# A minibinder for the thioesterase YigI

The target is YigI, a bacterial thioesterase that acts on medium- and long-chain acyl-CoA. The site is a stretch of β-sheet and its neighbouring loops, mostly nonpolar but dotted with threonines and a glutamate. The binder is an 80-residue minibinder with three helices.

Target sequence: MSKEFKAKDPNYLDRVHKIFHQANFINLLEIQIDSVAPGELNSFVEIKDKHLQQNGYVHAGVISTLADHSAGGAAGTLVGEKQVVLTLEFKINLLRTGIGNRLRCEAKVFYHGATVIVVNSDVYAIHRNREKHIARATVTMMAVVGSQYSGG

Starting design: NNGGNLTDSERRALIPNDPEFIRLQKDLVKAAYKYLKEAAKVASHEPTPEETRRYDEAKAEMRAANAKLLAQIFRLAAVR

The predicted pose of the binder on its target:
């Protein structure tokens, strides 16, 4: 299956990788890209003590950041080189507690218009070679010309 | 709105041409730019009560437009 999206920027792969790691908070959390394709970004993070909330589960903030940032990367594959992607709003459903040694996220563009992009992010926790779906986010994003929103 | 025997991917490809979707996307884009403008004002200094009211109203308008857009997208993508 999979809908075929086409990147507008032939250098989208390098651009997305660069932008993904320009966010200091992402690097602090050690979130990494696994793979990138038009309309799709897969990411992961190795779970360490710094990611845990006080009861030993992965903090919802880490899960939310992973989902949102990966959605931005997926949407970023479809915008022009002079555009940036801004999150307008997202909803995340926390389905299960985050337990394991790794989180991974699949961010897939659900809808791509000229300006509005809707992305679904699915987060999984990997524990003892088993994988559980722990969160689903629907992210509404807006493609804008970067010079208008230089504050980021 | 019935896609017949289309795949999920093919149904989603028709969404950009739906007249109601086109209108709703324009509404959201307009509301989102207004919201971002008001958000920048309240972030740049201590906002007045009027600036706070404008920000709150713009945010509510953007969120309402987004809800309508998402509802239409999911309706158009639904399997029959």
């Amino acid at each position: 299956m999979s809908k075929e999206f086409k990147a507008k920027d032939p250098n989208y792969l390098d651009r997305v990788h660069k932008i993904f790691h320009q966010a200091n908070f992402i690097n602090l959390l050690e979130i990494q890209i696994d793979s990138v394709a038009p309309g799709e970004l897969n990411s992961f993070v190795e779970i360490k003590d710094k990611h845990l909330q006080q009861n030993g589960y992965v903090h919802a903030g880490v899960i939310s950041t992973l989902a949102d940032h990966s959605a931005g990367g997926a949407a970023g594959t479809l915008v022009g080189e002079k555009q940036v992607v801004l999150t307008l709003e997202f909803k995340i459903n926390l389905l299960r507690t985050g337990i394991g040694n790794r989180l991974r996220c699949e961010a897939k563009v659900f809808y791509h218009g000229a300006t509005v992009i809707v992305v679904n992010s699915d987060v999984y926790a990997i524990h003892r070679n088993r994988e559980k779906h722990i969160a689903r986010a629907t992210v509404t994003m807006m493609a804008v010309v970067g010079s208008q929103y230089s504050g980021g | 709105n019935n896609g017949g025997n289309l795949t999920d991917s093919e149904r989603r490809a028709l969404i950009p041409n739906d007249p109601e979707f086109i209108r709703l996307q324009k509404d959201l884009v307009k509301a989102a730019y207004k919201y971002l403008k008001e958000a920048a004002k309240v972030a740049s200094h201590e906002p007045t009560p009027e600036e706070t009211r404008r920000y709150d109203e713009a945010k509510a308008e953007m969120r309402a437009a987004n809800a309508k857009l998402l509802a239409q997208i999911f309706r158009l993508a639904a399997v029959r």

Structures and outcomes alike are computed rather than measured, reflecting how a model rates each variant's interface. Every variant is made from the best design so far and compared with it. Replacements are always in the binder, and the target's residues are marked as such.

## The sheet and its borders

R12→P/L36→S replaces a helix 1 arginine lying against target F110 and a helix 2 leucine resting on target Y149. The pair is predicted to be very harmful and is dropped. The model cannot place this variant reliably. Proline may disrupt helix 1 and serine may give up useful nonpolar contact, but their effects cannot be separated.

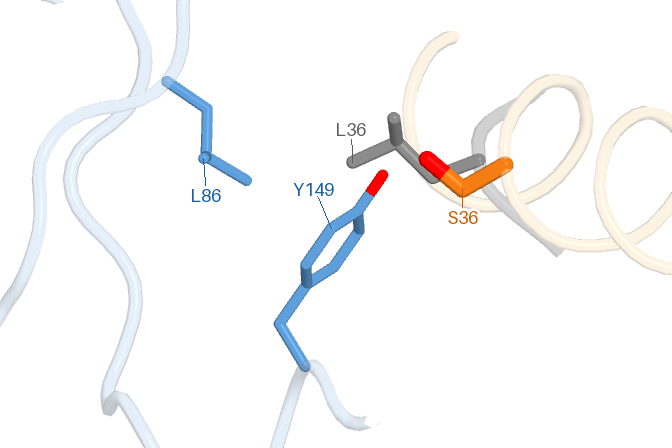
L36→S beside target L86 and Y149, with the old side chain gray, the new one orange and target residues blue. Dashes in these pictures mark polar contacts in a single prediction; some don't hold up in repeat predictions, and the text doesn't count them.

M62→Y changes a helix 3 methionine that only grazes target L88. This too is predicted to be very harmful, so methionine stays. No trustworthy bound arrangement emerges, perhaps because a rigid ring cannot fit where the flexible methionine does.

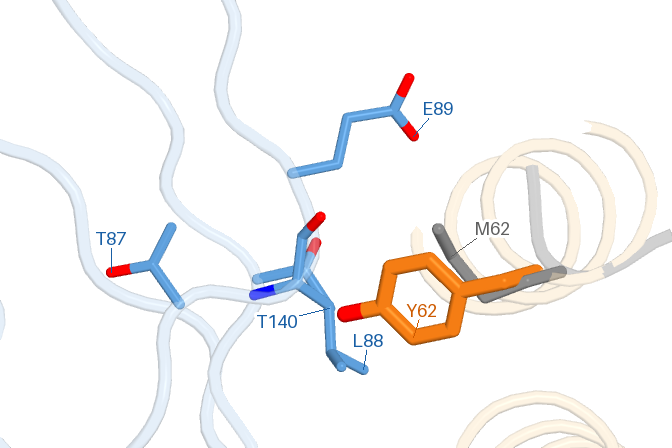
M62→Y, laid onto the earlier design's pose, near target T87, L88, E89 and T140.

Further along helix 3, L69→F replaces a leucine just within reach of target V116. The variant is predicted to be helpful and becomes the best design so far. F69 lies against target Y111, V116 and V118, probably filling a hydrophobic space that leucine leaves open. That apparently outweighs the contacts lost between P16 and target Y111 and between Q25 and target V116.

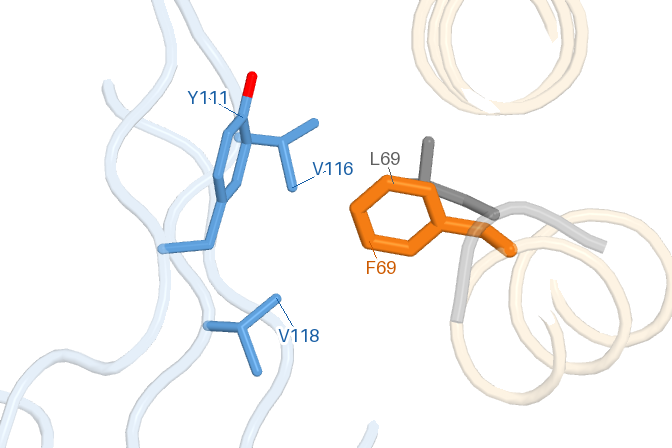
L69→F with target Y111, V116 and V118.

S9→Q alters a helix 1 serine that brushes target S2. It is predicted to be harmless but brings no gain, and is not kept. Glutamine merely skims target S2 and K3, suggesting a peripheral position.

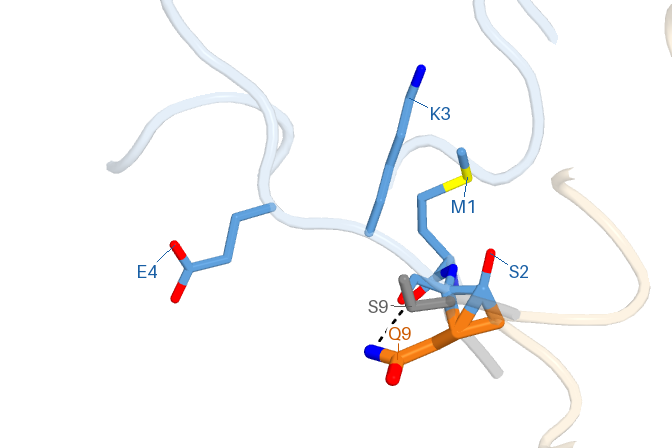
S9→Q near target M1, S2, K3 and E4.

L28→F/F74→L changes a helix 2 leucine touching target V116 and a helix 3 phenylalanine covering target F110 and T138. Together they are predicted to be very harmful, and neither is retained. F28 reaches target L88, V116 and T140, while L74 keeps only a trace of contact with target F110. Binder A32 and L36 also lose target L88 and M142, respectively. Crowding at 28, a gap at 74, or both could be responsible.

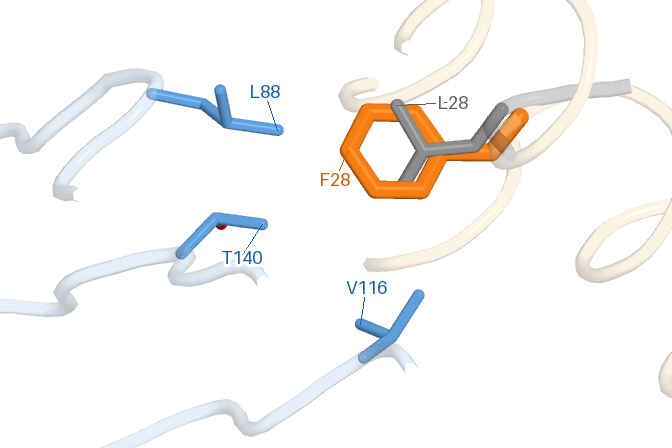
L28→F with target L88, V116 and T140.

## Around target Y111, M142 and E89

R12→A/Q25→N removes the arginine on target F110 and shortens a helix 2 glutamine that both leans on and hydrogen-bonds to target Y111. The combination is predicted to be harmless, leaving the best design so far unchanged. A12 has no lasting contact, while N25 keeps the hydrogen bond. The arginine side chain thus seems dispensable here, which points to proline itself or L36→S as the problem in the first variant.

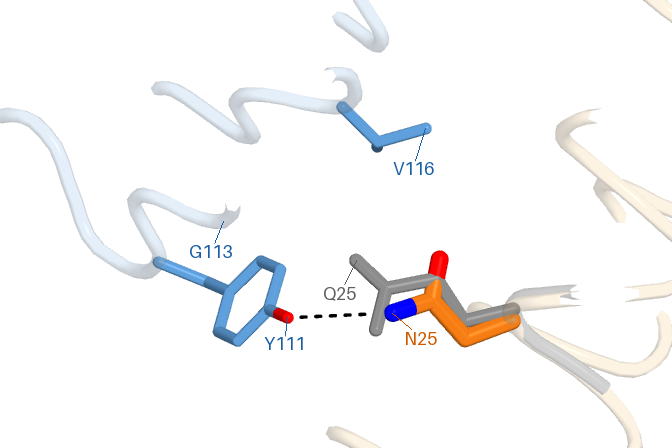
Q25→N beside target Y111, G113 and V116.

In helix 2, Y33→I replaces a tyrosine resting on target M142. Predicted to be harmless, it is not carried forward. Isoleucine holds the same contact, although binder L36 loses its own with target M142. A nonpolar side chain without a ring appears sufficient at 33.

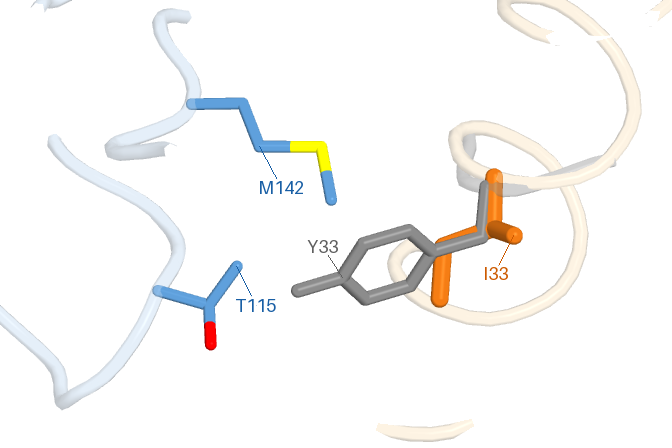
Y33→I near target T115 and M142.

R63→M/L70→A changes two helix 3 residues: an arginine salt-bridged to target E89 and a leucine against target V118 and T138. This variant is predicted to be harmful and is set aside. M63 still touches target E89 but cannot pair with its charge, A70 makes no stable contact, and L36 slips off target M142. The lost charge pair and the lost hydrophobic bulk are both plausible causes.

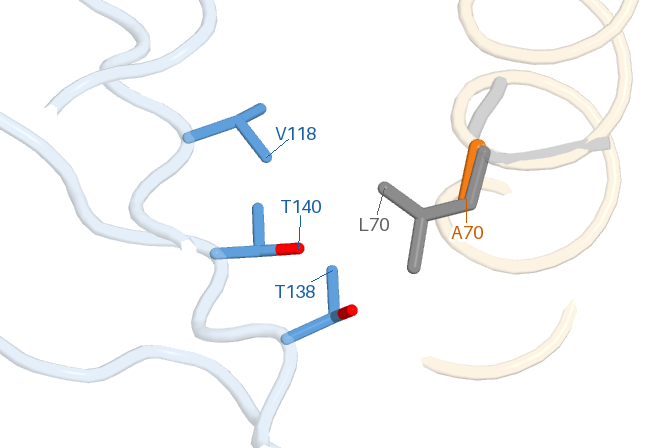
L70→A with target V118, T138 and T140.

R12→F puts a ring in place of the arginine beside target F110. The replacement is predicted to be harmless, and arginine stays. F12 touches the same residue, and since alanine is also tolerated, that contact probably contributes little.

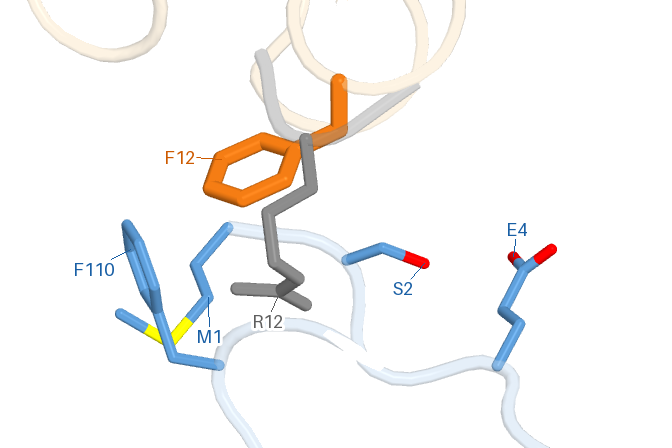
R12→F among target M1, S2, E4 and F110.

Q25→D/Y33→R introduces charges where glutamine hydrogen-bonds to target Y111 and tyrosine meets target M142. The predicted effect is neutral, so neither is adopted. D25 only grazes target Y111 and V116, and L36 loses target M142. R33 still lies on that methionine, presumably through the nonpolar stem of its side chain.

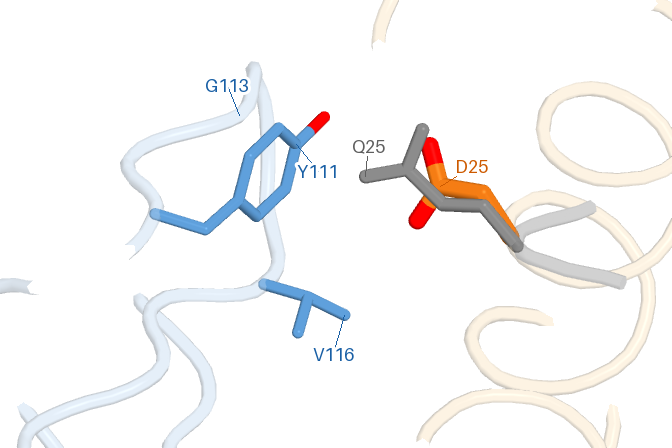
Q25→D near target Y111, G113 and V116.

F21→R replaces a helix 2 phenylalanine that sits against target Y111. It is predicted to be harmless and is not kept. Arginine preserves the contact and adds a hydrogen bond to that tyrosine, which may offset losing the ring. Meanwhile, target V118 trades contact with binder F69 for I73, and L36 leaves target M142.

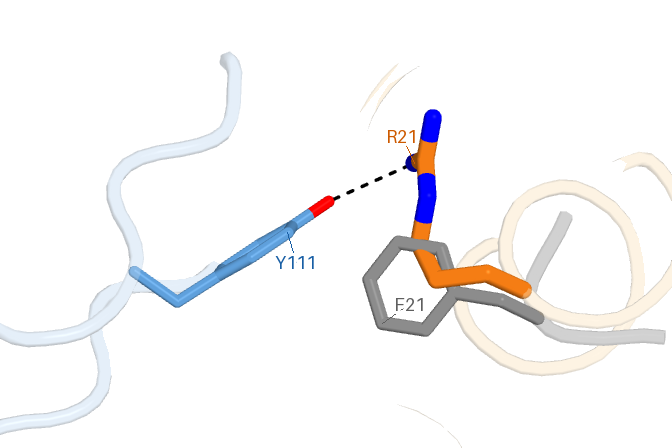
F21→R beside target Y111.

## Between target L88 and F110

A32→G removes a helix 2 methyl group that touches target L88 and M142. This is predicted to be helpful, and glycine is carried forward. G32 itself hardly reaches either residue, but Y33 gains target V144 and Y149, and Y35 gains target L88. Although glycine usually costs helix stability, here it may let the helix settle so that its larger neighbours engage.

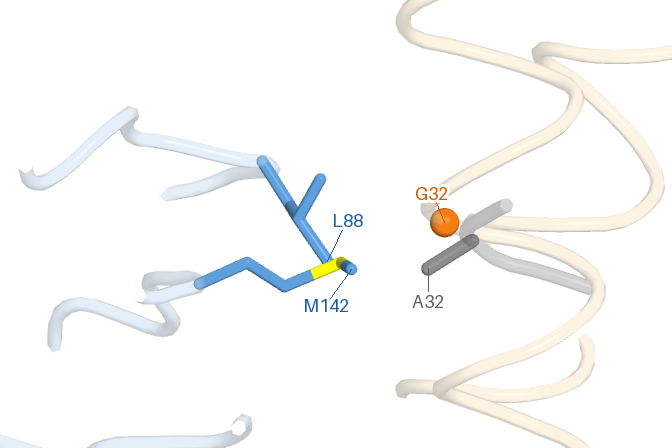
A32→G with target L88 and M142.

P16→D/I73→L changes a helix 1 proline now touching target M1 and a helix 3 isoleucine on target F110 and Y111. The pair is predicted to be helpful, and both join the best design so far. D16 hydrogen-bonds to target Y111, and L73 adds target V118 to the isoleucine's contacts. R12 also gains a hydrogen bond to the backbone of target H112, and I15 meets target Y111. Better seating of either helix could explain the result, so neither replacement gets sole credit.

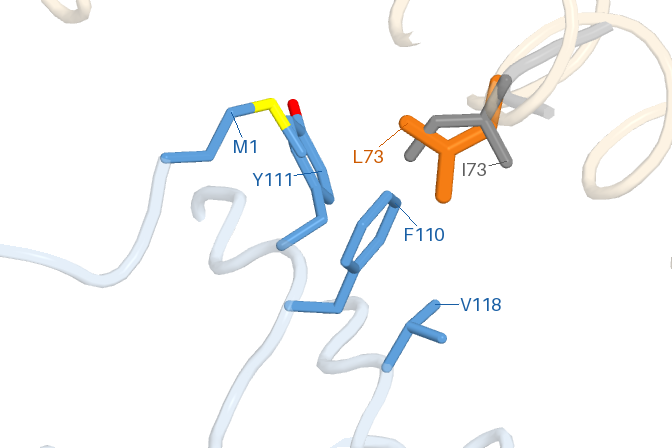
I73→L among target M1, F110, Y111 and V118.

## The contact face of helix 2

L28→Y replaces the leucine that now rests on target L88 and V116. Tyrosine is predicted to be harmful, and leucine remains. Y28 touches target V116, T140 and M142 but leaves target L88. Binder Q25 shifts its packing from target Y111 to V116, and L36 loses target M142. As with the earlier phenylalanine, a ring here may push the helix out of position.

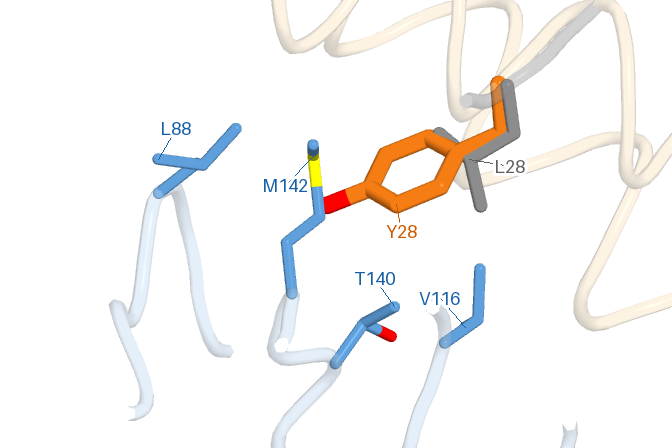
L28→Y with target L88, V116, T140 and M142.

V29→Y/L36→I alters a valine on target T115 and a leucine nestled among target L86, L88, M142 and Y149. Predicted to be harmful, the variant is dropped. Y29 adds target M142 and I36 keeps all the leucine's partners, yet Y33 loses target V144 and Y35 loses target L88. Extra bulk at 29 or different branching at 36 may disturb the fit that came with glycine.

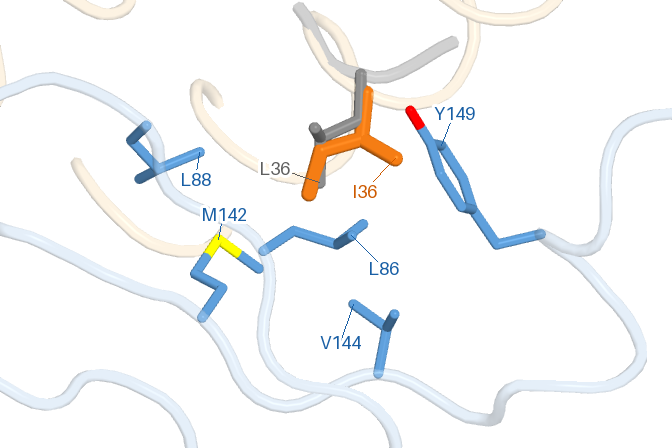
L36→I among target L86, L88, M142, V144 and Y149.

Y33→F takes the hydroxyl from a tyrosine touching target M142, V144 and Y149. The change is predicted to be harmless, and tyrosine is retained. F33 exchanges target Y149 for T115, while L36 loses target M142. Every side chain tried at 33 reaches that methionine, which may explain the position's tolerance.

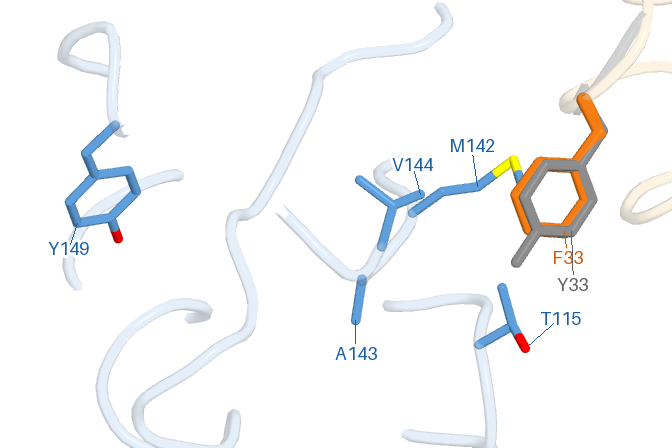
Y33→F near target T115, M142, A143, V144 and Y149.

Q25→D, this time alone, replaces the glutamine that lies against and hydrogen-bonds to target Y111. It is predicted to be harmless but is not adopted. D25 makes only glancing contact with target Y111 and V116, D16 loses its hydrogen bond to target Y111, and F69 loses target V118. Neither hydrogen bond to the tyrosine therefore seems essential.

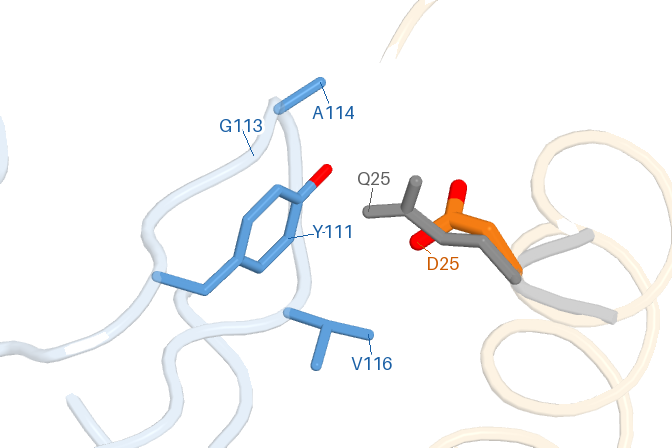
Q25→D with target Y111, G113, A114 and V116.

## The whole interface

The best design overall carries P16→D/A32→G/L69→F/I73→L. It is predicted to bind far better than the starting design, and its interface is modelled with confidence.

Final design: NNGGNLTDSERRALIDNDPEFIRLQKDLVKAGYKYLKEAAKVASHEPTPEETRRYDEAKAEMRAANAKFLAQLFRLAAVR

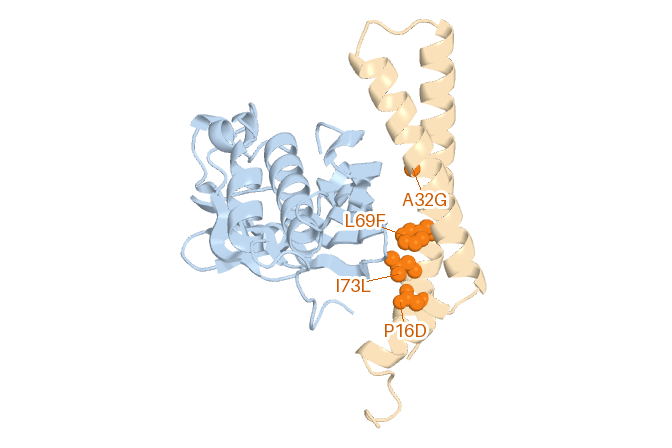
The final complex, with the target pale blue, the binder pale orange and side chains that differ from the start as orange spheres.

The predictions favor a binder that covers YigI's sheet with closely fitted nonpolar side chains. On helix 3, that means phenylalanine at 69 against target Y111, V116 and V118, with L70, L73 and F74 extending the patch toward target F110. Beside it, R63 pairs with target E89, and N66 hydrogen-bonds to target E89 and T140. These look worth keeping, although 63, 70 and 74 are tested only in paired replacements, and 66 not at all.

On helix 2, the predictions favor glycine at 32, leucine at 28 and, on paired evidence only, leucine at 36. Positions 9, 12, 21, 25 and 33 leave more freedom. They disfavor aromatic rings at 28 and tyrosine at 62, and less certainly tyrosine at 29 or proline at 12. Added bulk appears useful where it fills a space, and costly where it displaces neighbouring side chains from the sheet.